The target is an N-acetyltransferase from the FCB group: MVNHDIKLSEQDHKGRAYLEIDGQTRAEMTYSLAGSKLLIIDHTEVDESLQGQGVGRKLLDKVIELVRERKLKVLPLCPYAKAQFEKDENIQDVLRGK

The starting binder is a nanobody, numbered sequentially along its chain: QVQLQESGGGLVQAGGSLRLSCAASGRTSSILSMGWFRQAPGKEREFVAAIILSVGLTYDADSVKGRFAISRDNAKNTVYLQMNSLKPEDTAVYYCAALTNLRGKSPLYDMDYWGQGTQVTVSS

In silico complex, binder last:
Amino acid sequence: MVNHDIKLSEQDHKGRAYLEIDGQTRAEMTYSLAGSKLLIIDHTEVDESLQGQGVGRKLLDKVIELVRERKLKVLPLCPYAKAQFEKDENIQDVLRGK
Amino acid sequence: QVQLQESGGGLVQAGGSLRLSCAASGRTSSILSMGWFRQAPGKEREFVAAIILSVGLTYDADSVKGRFAISRDNAKNTVYLQMNSLKPEDTAVYYCAALTNLRGKSPLYDMDYWGQGTQVTVSS
Repeated sequence: MVNHDIKLSEQDHKGRAYLEIDGQTRAEMTYSLAGSKLLIIDHTEVDESLQGQGVGRKLLDKVIELVRERKLKVLPLCPYAKAQFEKDENIQDVLRGK
Repeated sequence: QVQLQESGGGLVQAGGSLRLSCAASGRTSSILSMGWFRQAPGKEREFVAAIILSVGLTYDADSVKGRFAISRDNAKNTVYLQMNSLKPEDTAVYYCAALTNLRGKSPLYDMDYWGQGTQVTVSS
């Protein structure tokens, strides 16, 4: 398997973590920022051909890296991200209200 | 498929208070967030406040923080904007808005449905 480099792109109050292969986005997690304190994850999408390879979690880990660097809290509205936070106590410290 | 109706606007003296209401009807179970925006003559519409309904999180624009508060009625699909310490620069048409499709959207700033607006005029 080719190594997956997760990239970040952010403009104004919106951003995404994404995986690009041959110039095409093949997976992404989108978020928005509210002021200097809150990041809201709204959507996750992973191409069918990438299913089962942990790409969704790699996207989330990249977003969490950003969240920790900027000292933000996370509101995971996206079902995938919400489920990941529910399963893994080690990342729950960044959830809004914890 | 969602309809929004604002009420509660009017004329008020500086320093006074008003409470705006927005009643949602139609496919209200699909609403993810609701908010208030305002537009003064000759200016662009600006964000005032929003609430994410599933978690009750509210967020206010810096220009109104500490003076305005958004809230909701749990028994009805109604949100309110309590406006205190009103200033002449708060004069605007206030629009209620709602979001029903989250994909690629900010639940605070990106809205799908809009009311017709209610005028708030603050006299000095």

Every structure and binding outcome described here is a computational prediction rather than a measurement.

The first mutant combines S54->I and Y59->A in the binder's CDR2. S54 only grazes target L77, while Y59 rests against target A34 and hydrogen-bonds to the backbone of G35. The pair appears, by prediction, to impair binding severely. No reliable pose emerges. Losing the tyrosine's ring and hydroxyl is a plausible cause, but the bulkier isoleucine could also be responsible.

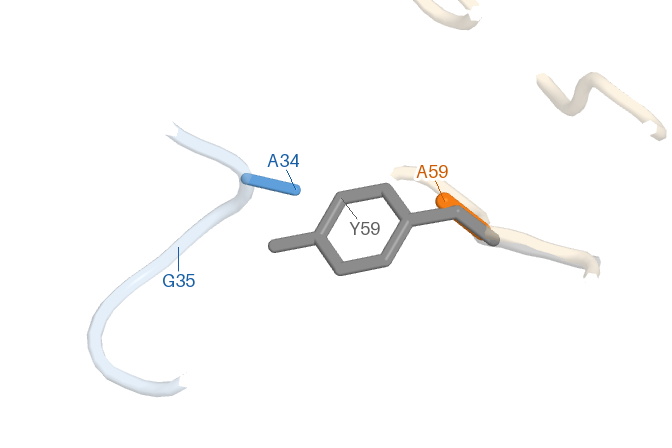
Y59->A laid onto the earlier pose near target A34 and G35, with the old side chain gray, the new one orange and target residues blue. Throughout, dashed lines are the polar contacts of just the one model drawn; the text follows the consensus of the predictions, so the two can differ.

Y109->G removes a CDR3 side chain that lies against target H13. This variant shows greatly reduced predicted binding, and cannot be placed on the target with confidence. Glycine probably both forfeits the ring contact and loosens the loop.

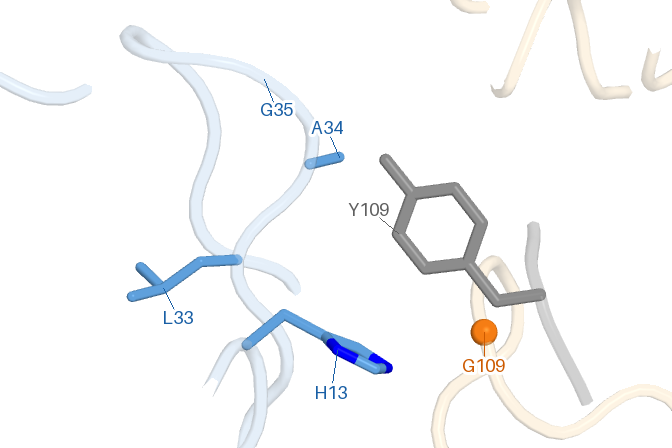
Y109->G, with target H13, L33, A34 and G35.

Y109->R replaces the same ring beside target H13 with a long, positively charged side chain. In terms of predicted binding, it is a large step backward from the running best, still the starting design. Again no convincing pose forms, suggesting that size alone does not substitute for the aromatic ring.

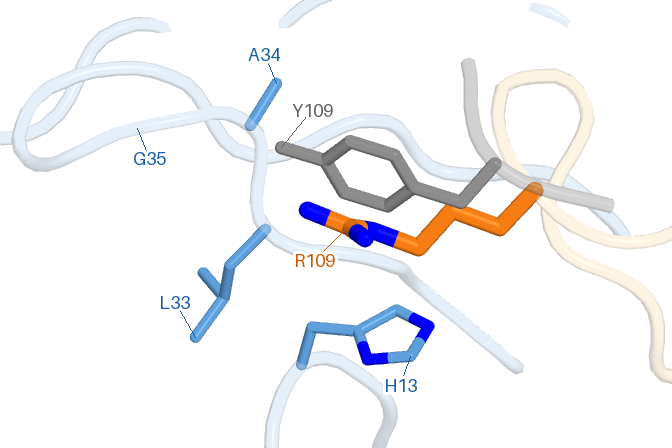
Y109->R, with target H13, L33, A34 and G35.

Consider L57->T, at a CDR2 leucine that leans on target R96. It tends to worsen modelled binding. The threonine touches target L75 as well as R96, and binder T58 gains a backbone hydrogen bond to R96. Those additions evidently do not compensate, perhaps because a small polar residue covers this largely greasy patch poorly.

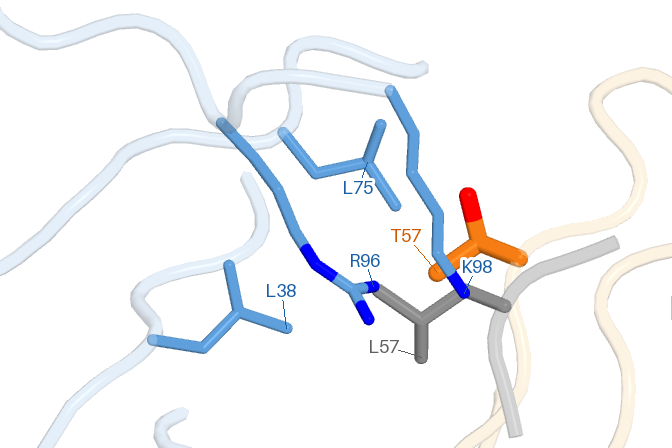
L57->T, with target L38, L75, R96 and K98.

L102->S changes a CDR3 leucine in contact with target D42 and L77. The substitution appears to impair predicted binding. Serine hydrogen-bonds to the D42 backbone, and binder D110 settles against target K14, but the contact with L77 disappears. In this setting, the new hydrogen bond seems a poor exchange for the leucine's packing.

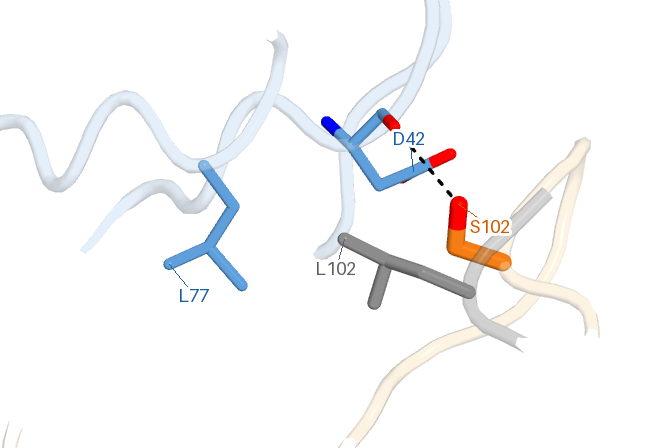
L102->S, with target D42 and L77.

V55->I adds one carbon to a CDR2 valine seated against target L75. The variant shows reduced binding in the model. Despite being larger, isoleucine only brushes target L75 and L77. Its neighbours rearrange: binder L57 reaches L75, T58 forms a backbone hydrogen bond to target R96, and Y59 switches its hydrogen bond from the backbone of target G35 to that of A34. Valine may already fill the available space.

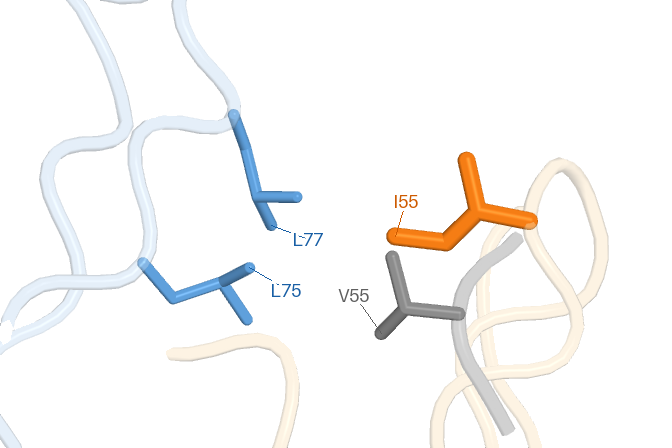
V55->I, with target L75 and L77.

The next mutant pairs Y59->F with Y109->R, changing the tyrosine at target A34 and G35 and the one at H13. For predicted binding, this is a step backward from the running best. F59 contacts target A34 and L38 but has no hydroxyl for G35, while R109 lies against H13. Binder I52 gains target L75, but G104 loses its backbone hydrogen bond to target D42, and L108 leaves target I40. The contacts do not explain why this pair fares less badly than Y109->R alone.

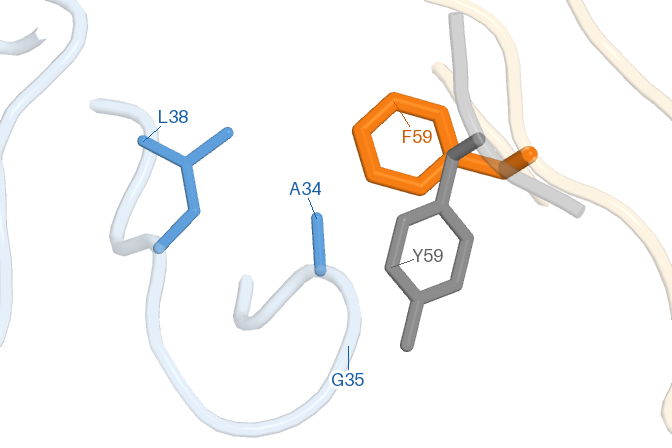
Y59->F, with target A34, G35 and L38.

Consider L57->F, which puts a ring in place of the CDR2 leucine beside target R96. It tends to improve predicted binding and becomes the running best. Phenylalanine keeps R96 and extends to target L38 and L75. A broad nonpolar side chain seems to suit these leucines and the aliphatic stem of the arginine, consistent with threonine's poorer showing.

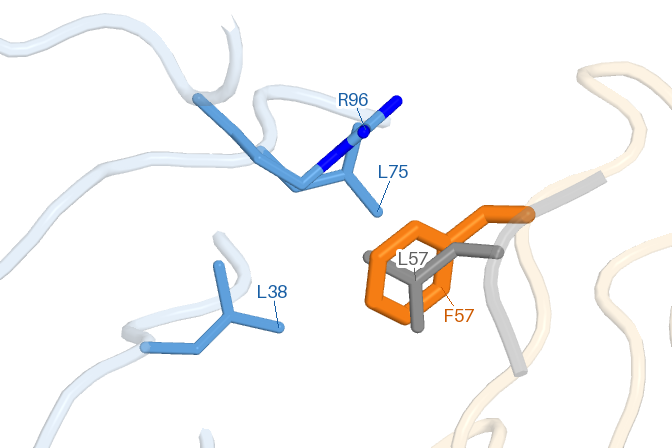
L57->F, with target L38, L75 and R96.

L108->V shortens a CDR3 residue that, in the running best, sits against target I40. It appears to have essentially no effect on computed binding and is not carried forward. Valine only skims target A34 and I40, while binder Y109 gains a hydrogen bond to the backbone of target G35. The changes may offset one another, or the leucine may contribute little.

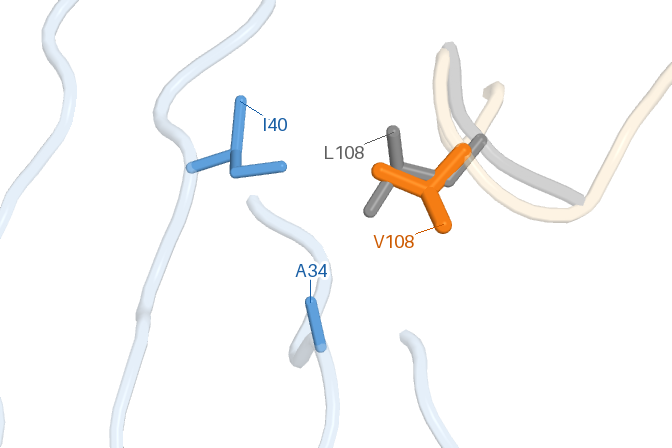
L108->V, with target A34 and I40.

R103->L replaces a CDR3 arginine that forms a salt bridge with target E45 and both touches and hydrogen-bonds to H43. This variant shows reduced predicted binding. Leucine retains the packing against H43 but neither polar interaction, and binder G104 loses its backbone hydrogen bond to target D42. This acidic part of the target probably favors a positive charge.

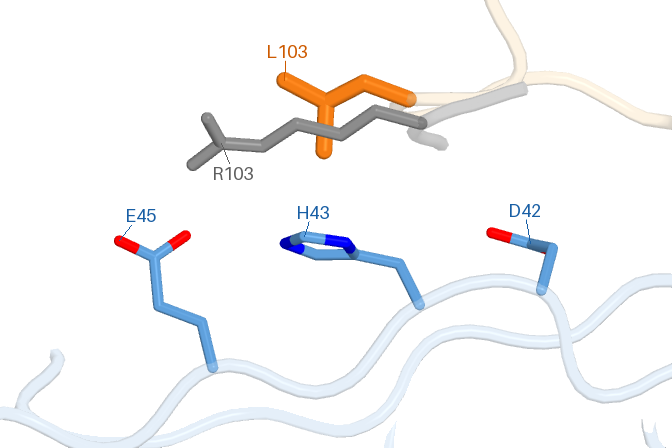
R103->L, with target D42, H43 and E45.

Y59->L and L102->Q together alter the tyrosine at target A34 and G35 and the leucine at D42 and L77. In terms of modelled binding, they are a step down from the running best. L59 keeps only A34, while Q102 lies against D42 and hydrogen-bonds to its backbone but gives up L77. Binder R103 gains a salt bridge with target E28 and L108 reaches A34, yet G104 loses its bond to D42. Either substitution could account for the decline.

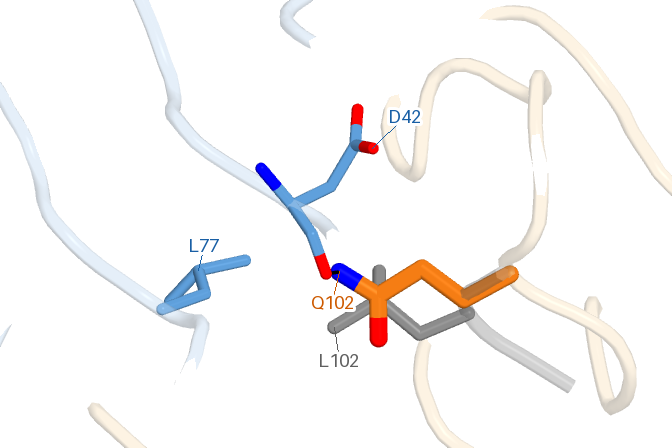
L102->Q, with target D42 and L77.

Consider L99->G with L102->G, both in CDR3, where L99 has no persistent target contact and L102 touches target D42 and L77. The pair tends to improve predicted binding and joins F57 in the running best. G99 remains out of contact, and G102 scarcely meets D42. Binder R103 gives up its hydrogen bond to target H43 but now lies against E28 and forms a salt bridge with it. The glycines may let the loop settle differently, which could explain how position 102 spares its leucine here though not when serine replaces it. Neither substitution can be credited individually.

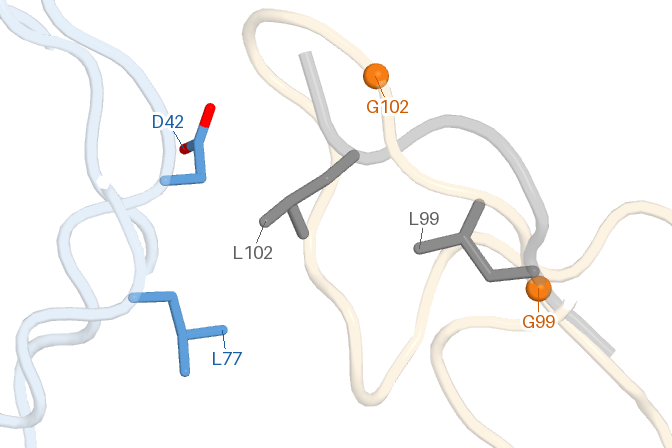
L102->G and L99->G, with target D42 and L77.

F57->L and G102->L restore two original leucines, replacing the ring that spans target L38, L75 and R96 and the glycine that grazes D42. Together they appear to impair predicted binding drastically, leaving no dependable pose. This mutant differs from the starting design only by G99, suggesting that G99 is no help by itself and depends on F57, G102 or both.

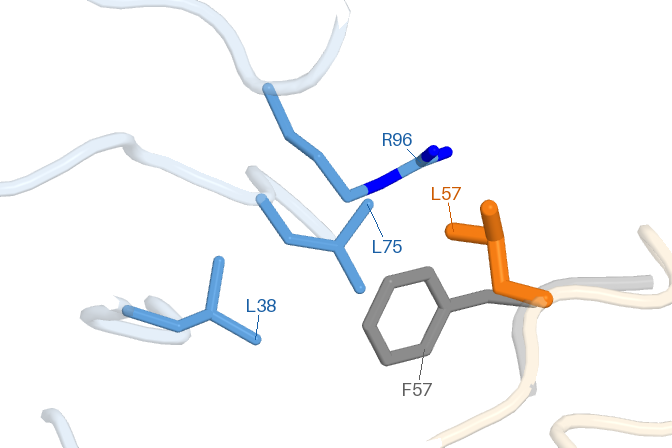
F57->L laid onto the earlier pose, with target L38, L75 and R96.

F57->L with Y109->Q removes both the ring at target L38, L75 and R96 and the ring at H13. The variant shows sharply reduced predicted binding, and its position on the target is unresolved. Both losses plausibly matter, since the single substitutions favor phenylalanine at 57 and tyrosine at 109.

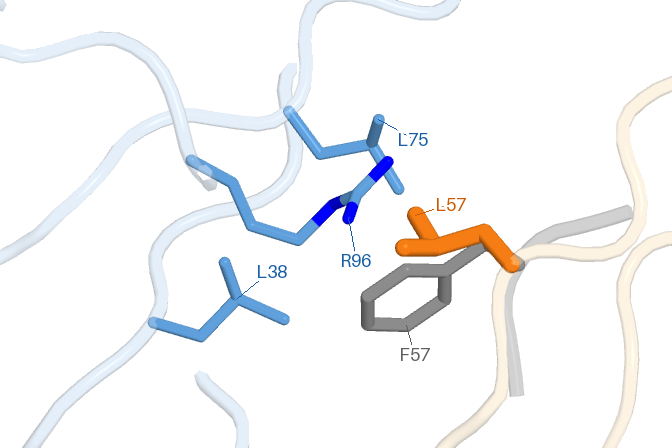
F57->L from the Y109->Q double mutant, laid onto the earlier pose, with target L38, L75 and R96.

L32->V and M34->Y change two binder CDR1 residues, neither in steady contact with the target. In terms of predicted binding, the pair is an improvement over the running best and is carried forward. The new side chains also stay out of contact, but the interface shifts. Binder I52 moves from target L77 to L75, and V55 engages L75 as F57 leaves it. Binder N101 gains a hydrogen bond to the backbone of target D42, while R103 no longer rests against target E28. The effect is presumably indirect, through the positioning of the other loops, and cannot be assigned to either substitution.

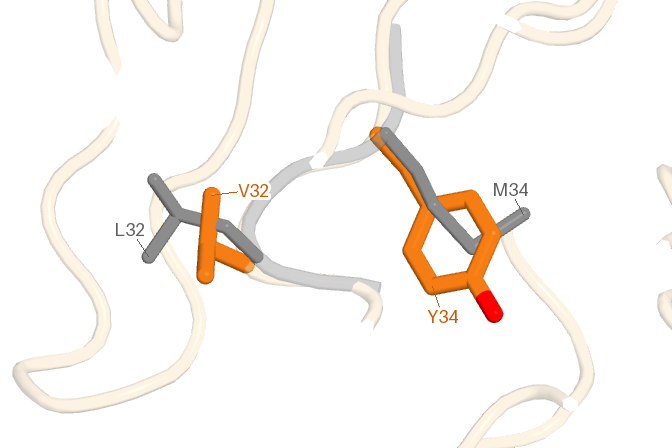
L32->V and M34->Y, with the old binder laid onto the new pose and no target residue close enough to draw.

Consider V55->W with D110->W, replacing the CDR2 valine against target L75 and the CDR3 aspartate that forms a salt bridge with target K14. The pair tends to worsen predicted binding greatly, and no credible complex emerges. Tryptophan may crowd a site where even isoleucine is disfavored, and at 110 it cannot pair with the lysine's charge. Either could be enough.

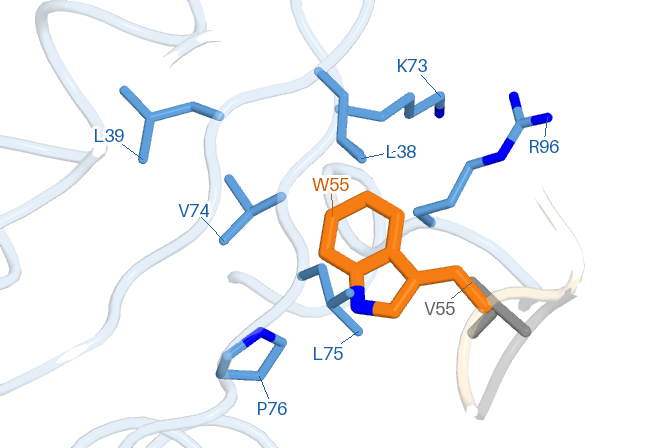
V55->W laid onto the earlier pose, with target L38, L39, K73, V74, L75, P76 and R96.

The best design overall carries L32->V, M34->Y, L57->F, L99->G and L102->G. It has a confidently modelled interface and is predicted to bind far better than the starting nanobody: QVQLQESGGGLVQAGGSLRLSCAASGRTSSIVSYGWFRQAPGKEREFVAAIILSVGFTYDADSVKGRFAISRDNAKNTVYLQMNSLKPEDTAVYYCAAGTNGRGKSPLYDMDYWGQGTQVTVSS

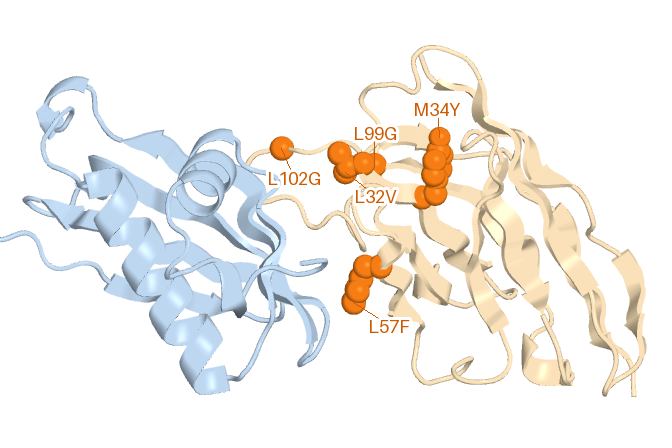
The final complex, with the target pale blue, the binder pale orange and side chains that differ from the start as orange spheres.

The predictions favor a binder that covers the target's exposed nonpolar strand residues and matches the charges beside them. In CDR2, that means a compact valine at 55 against target L75, I52 against I40 and L75, and an aromatic ring at 57, finally lying across A34, L38 and R96. Tyrosine is the favored choice at 59, beside target A34, although it was only changed in pairs.

In CDR3, the models favor arginine at 103 for target E28, E45 and H43, and tyrosine at 109 for H13. They retain aspartate at 110 for target K14, backbone hydrogen bonds from N101 and G104 to D42, and P107 against I40 and L77. Position 108 accepts leucine or valine. Glycines at 99 and 102 are favored as a pair, as are the binder's V32 and Y34.

The predictions argue against extra bulk at 55, a small polar residue at 57, serine at 102, loss of the charge at 103 and loss of the ring at 109. An added hydrogen bond does not by itself signal better predicted binding.